Substitutions in a nanobody against a streptococcal Knr4/Smi1-like protein

The surface that the nanobody covered on its target, a Knr4/Smi1-like domain-containing protein from Streptococcus, was made of two helical stretches, their adjoining loops and a small part of a strand. Nonpolar side chains lay there among polar and charged ones. All structures and outcomes described here were computed, and none was measured in the laboratory.

Target sequence: MILDILRDNGYKLEEDFSKEVAKAETILGITFAKDYREALAKFGNFEVNNHEFTGVQFENYLNIVVATVDNREYCHEDTTKMYVIEELGVDGIAIWQNSKGEIFQTIPRKEVKPEKIYDTFLEYLENEVLDSK

Starting nanobody sequence: EVKLVESGGGLVQPGGSLRLSCAASGFTGRTLLDGWYRQTPGKQRDLVADITSNGIPEYGDSVKGRFTISRDNTKNTVYLQMNSLKPEDTAVYYCARLVLEWRQLITYWGQGTQVTVSS

Modelled complex:
Amino acid sequence: MILDILRDNGYKLEEDFSKEVAKAETILGITFAKDYREALAKFGNFEVNNHEFTGVQFENYLNIVVATVDNREYCHEDTTKMYVIEELGVDGIAIWQNSKGEIFQTIPRKEVKPEKIYDTFLEYLENEVLDSK
Amino acid sequence: EVKLVESGGGLVQPGGSLRLSCAASGFTGRTLLDGWYRQTPGKQRDLVADITSNGIPEYGDSVKGRFTISRDNTKNTVYLQMNSLKPEDTAVYYCARLVLEWRQLITYWGQGTQVTVSS
Repeated sequence: MILDILRDNGYKLEEDFSKEVAKAETILGITFAKDYREALAKFGNFEVNNHEFTGVQFENYLNIVVATVDNREYCHEDTTKMYVIEELGVDGIAIWQNSKGEIFQTIPRKEVKPEKIYDTFLEYLENEVLDSK
Repeated sequence: EVKLVESGGGLVQPGGSLRLSCAASGFTGRTLLDGWYRQTPGKQRDLVADITSNGIPEYGDSVKGRFTISRDNTKNTVYLQMNSLKPEDTAVYYCARLVLEWRQLITYWGQGTQVTVSS
């Protein structure tokens, strides 16, 4: 499902970033959910409908380790069990996923718990990314 | 000024042991990973071993079970214990440190130390 969306948006399925993904998981101390893990293993980094998602191909702000480590500094301790998939660029709002695949939103305040907004990355894509109003 | 300084290389007979040290100084960014790589002439640097800032090691397949990476945070030093050395372990060994600085990942390298395994 996620791979089909990315293929329909022009991403090629010819590379393998599995080792880079595993290294990122080790550095962050977390296992990525299957859907996101598979997308990163195939594509490294990707974007859908002008939303830039974190990954393992680039070493800048789009690197999942960079985004996750930086945002964990300012967010609730529950984020130690999550990784950043997108930074919205507004008010320090970040979008996270946990190992179960659930999607959360944070603001940069340590006392505020992450808010669960979707059960899966596909639901996030369908409601917030592909249904852009 | 950041520095990584390797020591402990040398000539050793097959089956022998060496311990490499990498002393780090001057780093102010967030260290994510320290590692050892090796290079023979005409080839790219290959991962030998690395270790995360919280102590989780990983090894290249050819050295697993023979080499051990460790870190002493009080000395800011990373070690590579190399046992059961083979001629194919002959290479220049480089210490490397992955650091998060200014919203990007930067790898710093030492100058290298020669390890030669020969009769």

Residues are numbered sequentially along each chain, not by an antibody scheme. In the starting binder's CDR1 loop, Arg30 met target Val69 and Glu73, while Leu32 lay against Ile27 and Val69. In CDR2, Asp50 and Glu58 formed salt bridges with target Lys23, and Thr52 rested on Thr26. In CDR3, Leu100 covered target Val66 and Val69, and Arg103 paired with Asp70 and Glu87. The backbones of binder Arg103 and Leu105 hydrogen-bonded to those of target Tyr61 and Glu59, respectively. Each variant was made from, and compared with, the best design so far, called the working design.

The first variant, N54L in CDR2, was expected to be a stronger binder than the start. Asn54 had made no lasting contact, whereas the leucine brushed target Thr26, Ile27, Leu28 and Gly29, where a helix runs into a loop. A nonpolar side chain may have suited this edge better than an amide, although the contact was light. This variant became the working design.

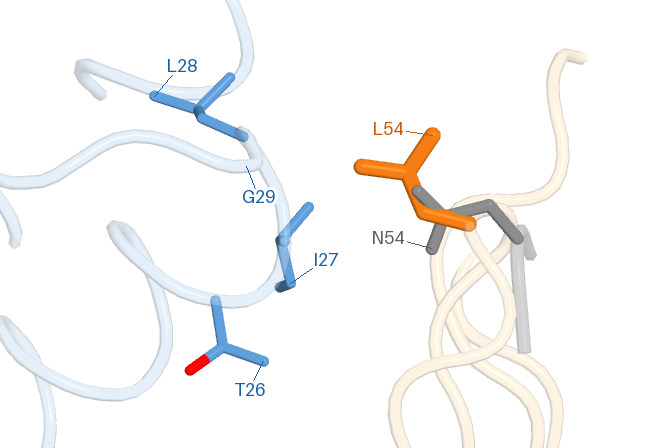
N54L beside target Thr26, Ile27, Leu28 and Gly29, with the old side chain in gray, the new one in orange and target residues in blue. The close-ups each come from a single predicted structure, whose polar contacts are dashed; the text counts only contacts that most of the models share.

R30S in CDR1 left predicted binding about the same. In the working design the arginine leaned on target Val69, while the short serine had no consistent contact with the target. The arginine therefore seemed to contribute little overall. The substitution was not kept.

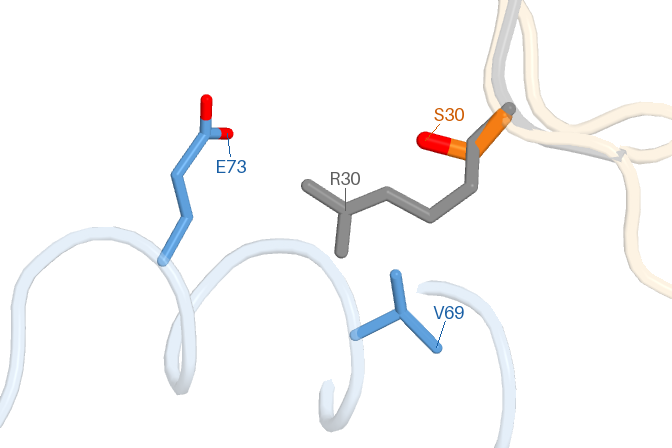
R30S near target Val69 and Glu73.

With E58D in CDR2, expected binding was essentially unchanged. Aspartate is one methylene shorter than glutamate, yet it still formed the salt bridge with target Lys23, perhaps because a flexible lysine can adjust to either length. Glu58 stayed.

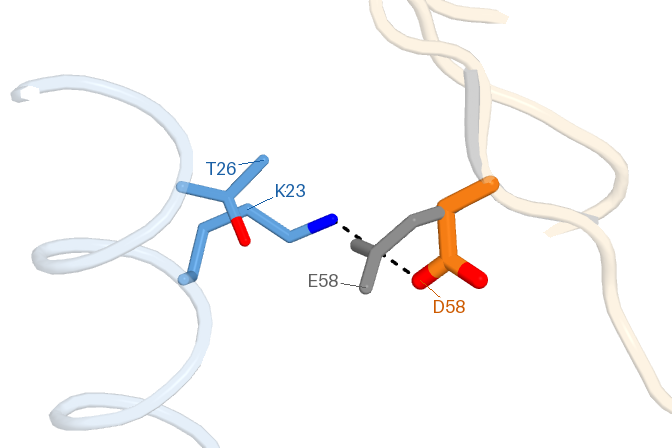
E58D with target Lys23 and Thr26.

The next variant combined R30I in CDR1 with W102N in CDR3 and was expected to bind more strongly. Isoleucine took over the arginine's contact with target Val69, and binder Leu32 now also reached Val65. Neither tryptophan nor asparagine at position 102 engaged the target steadily. A branched hydrocarbon is a plausible partner for valine, but neither substitution was tried alone, so the credit could not be assigned. Both entered the working design.

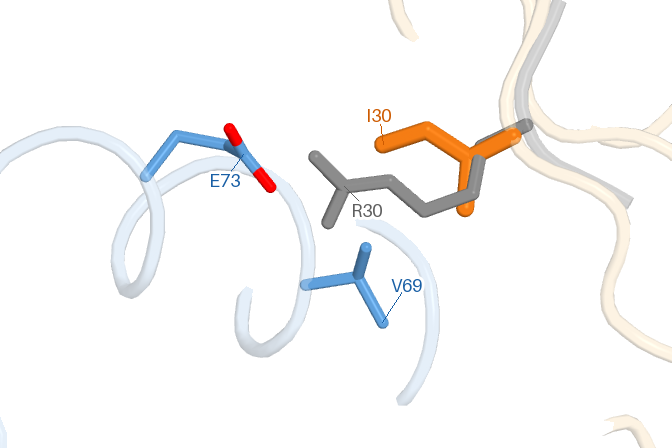
R30I next to target Val69 and Glu73.

L98V in CDR3 made no appreciable difference to predicted binding. The leucine had only grazed target Ile27, and the shorter valine lost that touch, which apparently mattered little. The working design retained Leu98.

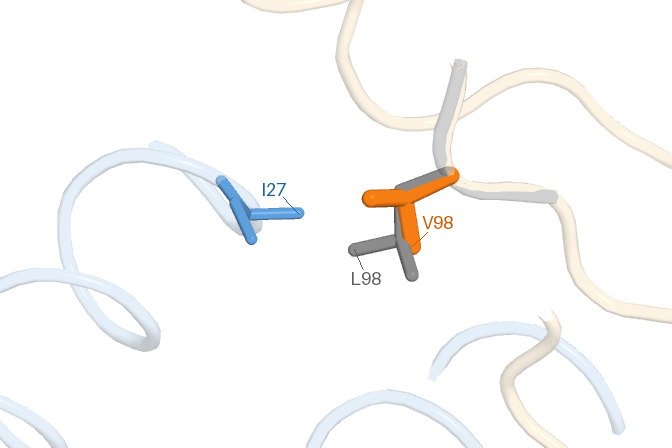
L98V near target Ile27.

The variant carrying L105D in CDR3 was expected to be a far weaker binder. Like the leucine, the aspartate lay against target Glu59 and Val66 and made the backbone hydrogen bond to Glu59, but it brought a negative charge close to that acidic side chain. Repulsion and the cost of shielding a carboxylate from water were likely causes. Elsewhere, binder Leu32 lost target Ile27, while binder Leu33 gained Lys23 and binder Leu100 gained Asp70. The variant was set aside.

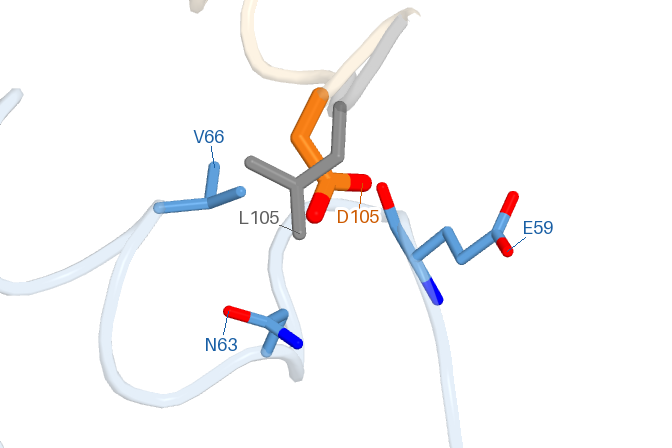
L105D among target Glu59, Asn63 and Val66.

After I56V in CDR2, the nanobody was expected to bind about as well as before. Both side chains rested on target Thr26, suggesting that the extra carbon of isoleucine was dispensable. Ile56 remained.

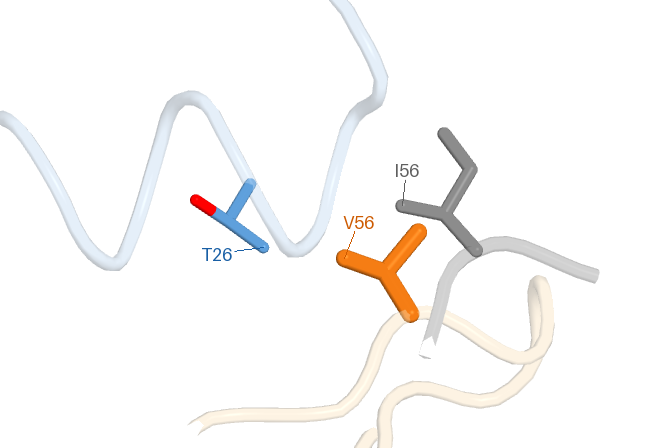
I56V beside target Thr26.

L100V in CDR3 gave what was expected to be a stronger binder. Valine preserved the leucine's contacts with target Val66 and Val69, and new packing appeared between binder Leu33 and target Lys23 and between binder Arg103 and target Tyr61. The smaller side chain may have let the surrounding loops settle more closely while still covering the nonpolar face of the helix. Val100 was carried forward.

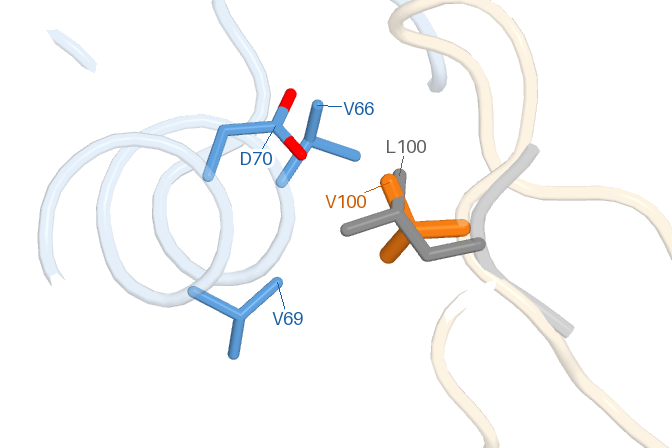
L100V with target Val66, Val69 and Asp70.

For L32Y in CDR1, the prediction was much weaker binding. The leucine had spanned both helices, touching target Ile27, Val65 and Val69. Tyrosine kept Ile27 and Val69 but lost Val65, and binder Ile30 gave up a contact it had been making with target Glu73. The rigid ring was probably too bulky to sit where the leucine had, and it was not adopted.

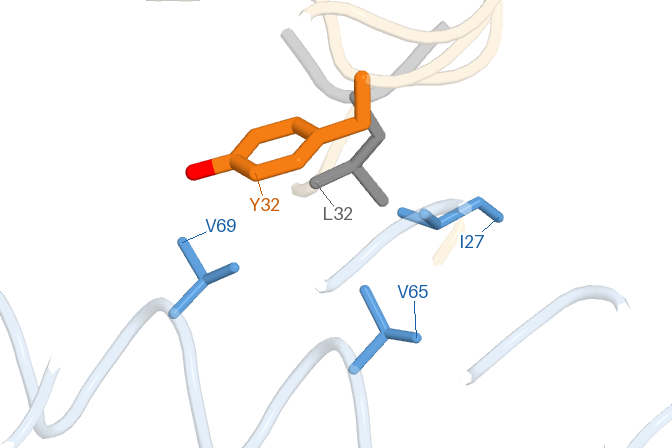
L32Y among target Ile27, Val65 and Val69.

V100Y was expected to make a far weaker binder. The tyrosine still touched target Val66 and Val69, and it added packing and a hydrogen bond with Asp70. However, binder Leu32 came away from target Val65 and Val69, and binder Arg103 lost its backbone hydrogen bond to target Tyr61. The ring seemed to prop the interface open, making local contacts at the expense of others. Val100 stayed.

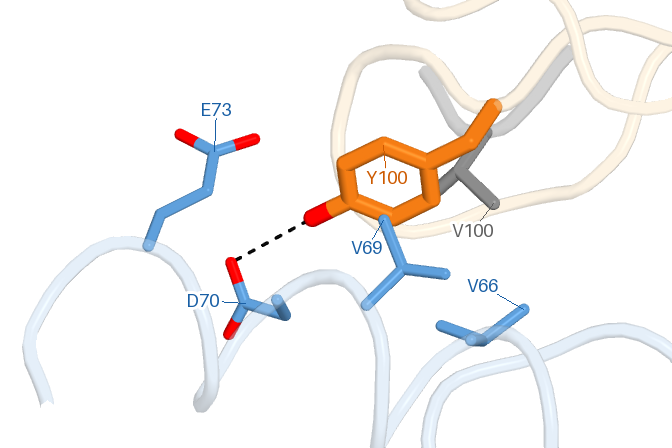
V100Y with target Val66, Val69, Asp70 and Glu73.

Histidine at the same position, V100H, also lowered predicted binding sharply. It touched target Val66 and hydrogen-bonded to Asp70, but lacked the valine's contact with Val69. Binder Leu32 lost Val69 too, and binder Leu33 left target Lys23, although binder Glu58 gained a hydrogen bond to target Thr26. A polar ring appeared to be a poor match for this nonpolar spot, and the working design kept valine.

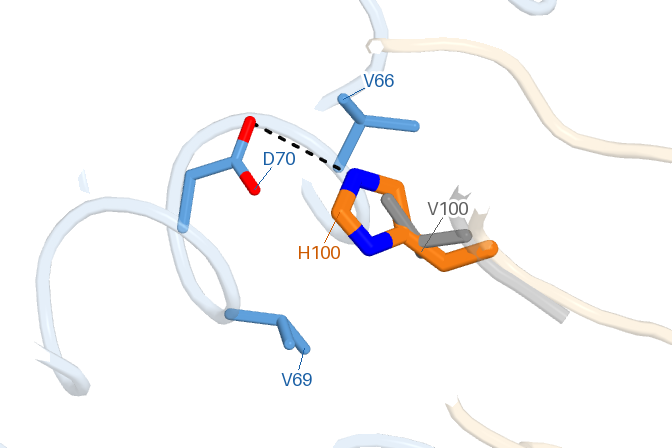
V100H beside target Val66, Val69 and Asp70.

The L32W variant was expected to bind much more weakly. Tryptophan, like tyrosine, held on to target Ile27 and Val69 but missed Val65. Binder Ile30 lost both Val69 and Glu73, and binder Arg103 no longer lay against target Tyr61. This again suggested limited room between the helices, and Leu32 was retained.

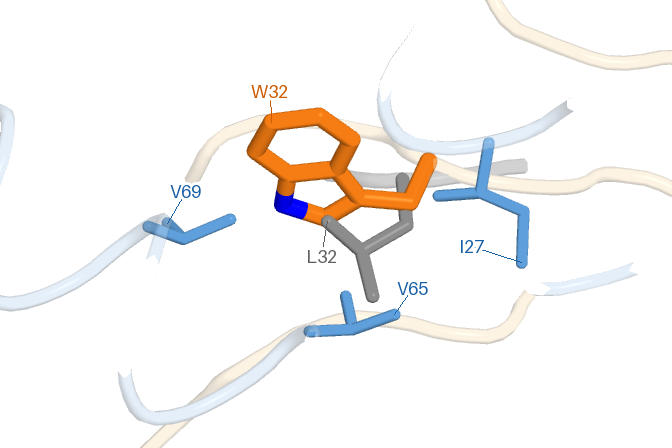
L32W among target Ile27, Val65 and Val69.

L105D was then tried in the working design that contained Val100, and it was again expected to be a far weaker binder. The backbone hydrogen bond and the packing against target Glu59 and Val66 survived, but the contact with Asn63 disappeared, as did the packing of binder Arg103 on target Tyr61. In both backgrounds the aspartate sat close to Glu59, which supported charge repulsion as an explanation. The substitution was dropped.

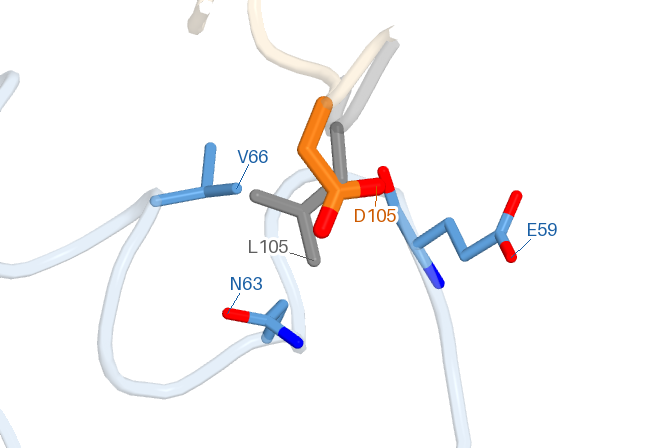
L105D next to target Glu59, Asn63 and Val66.

Pairing L32H in CDR1 with T52R in CDR2 greatly weakened expected binding. Leu32 had contacted target Ile27, Val65 and Val69, and Thr52 had contacted target Thr26 and Ile27. The variant could not be placed reliably on the target, so there were no new contacts to explain the result, and either substitution or both could have been responsible. Neither was kept.

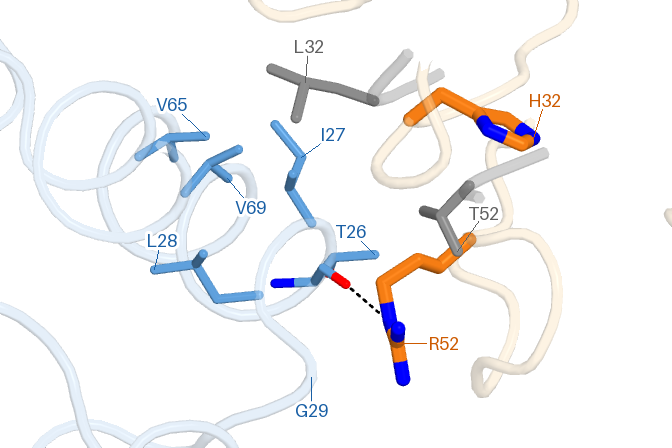
L32H and T52R with target Thr26, Ile27, Leu28, Gly29, Val65 and Val69.

I56T was expected to bind about as strongly as the working design. Threonine lay on target Thr26 just as isoleucine and valine had, so this position seemed to tolerate a hydroxyl on a similarly branched side chain. Ile56 was left in place.

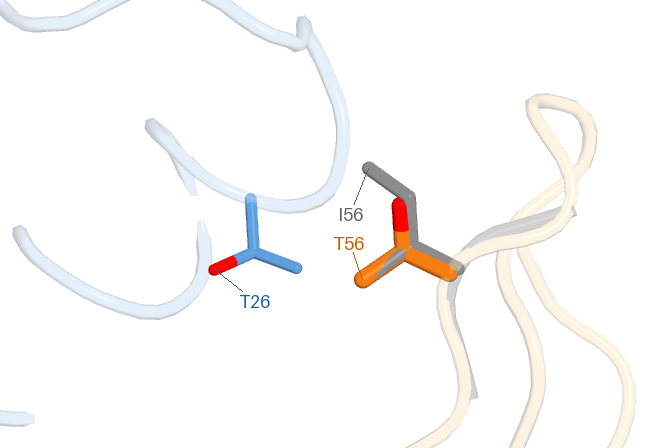
I56T beside target Thr26.

Together, L32I and L105D produced what was expected to be a much weaker binder. Isoleucine preserved the leucine's contacts with target Ile27, Val65 and Val69. The aspartate kept its backbone hydrogen bond, but lost target Asn63 and once more placed its charge near Glu59. Given its effect alone, L105D could have accounted for the decline, leaving the effect of L32I unknown. The pair was not carried forward.

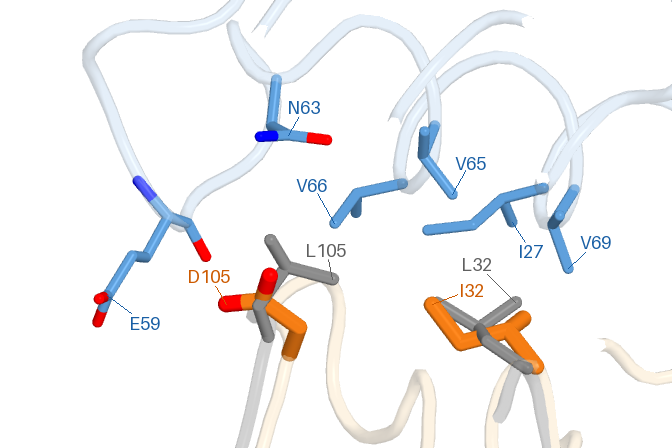
L32I and L105D with target Ile27, Glu59, Asn63, Val65, Val66 and Val69.

The best design of the series carried R30I, N54L, L100V and W102N. It was expected to be a far stronger binder than the start, and its interface was modelled with confidence.

Its sequence: EVKLVESGGGLVQPGGSLRLSCAASGFTGITLLDGWYRQTPGKQRDLVADITSLGIPEYGDSVKGRFTISRDNTKNTVYLQMNSLKPEDTAVYYCARLVVENRQLITYWGQGTQVTVSS

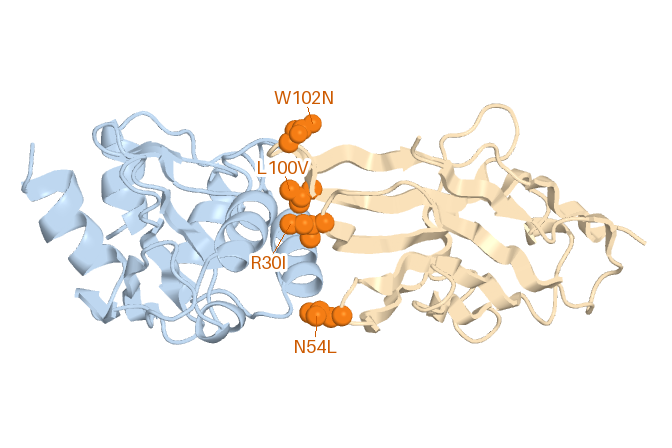
The whole final complex, with the target in pale blue, the binder in pale orange and the side chains that differ from the start as orange spheres.

Overall, the predictions favored aliphatic side chains over the target's nonpolar patch of Ile27, Val65, Val66 and Val69, with leucine at binder position 32, a compact valine at 100 and leucine at 105. Leucine was also preferred to asparagine at position 54 on the edge, while Ile30 and Asn102 were supported only as a pair. Around the patch, the best design matched charges, with acidic residues at binder positions 50 and 58 facing target Lys23 and binder Arg103 facing Asp70 and Glu87. It also kept the CDR3 backbone hydrogen bonds to target Glu59 and Tyr61. Binder positions 56, 58 and 98 tolerated the modest changes tried. The predictions argued against aromatic rings at 32 or 100, even when they added a hydrogen bond, and against a negative charge at 105 beside target Glu59.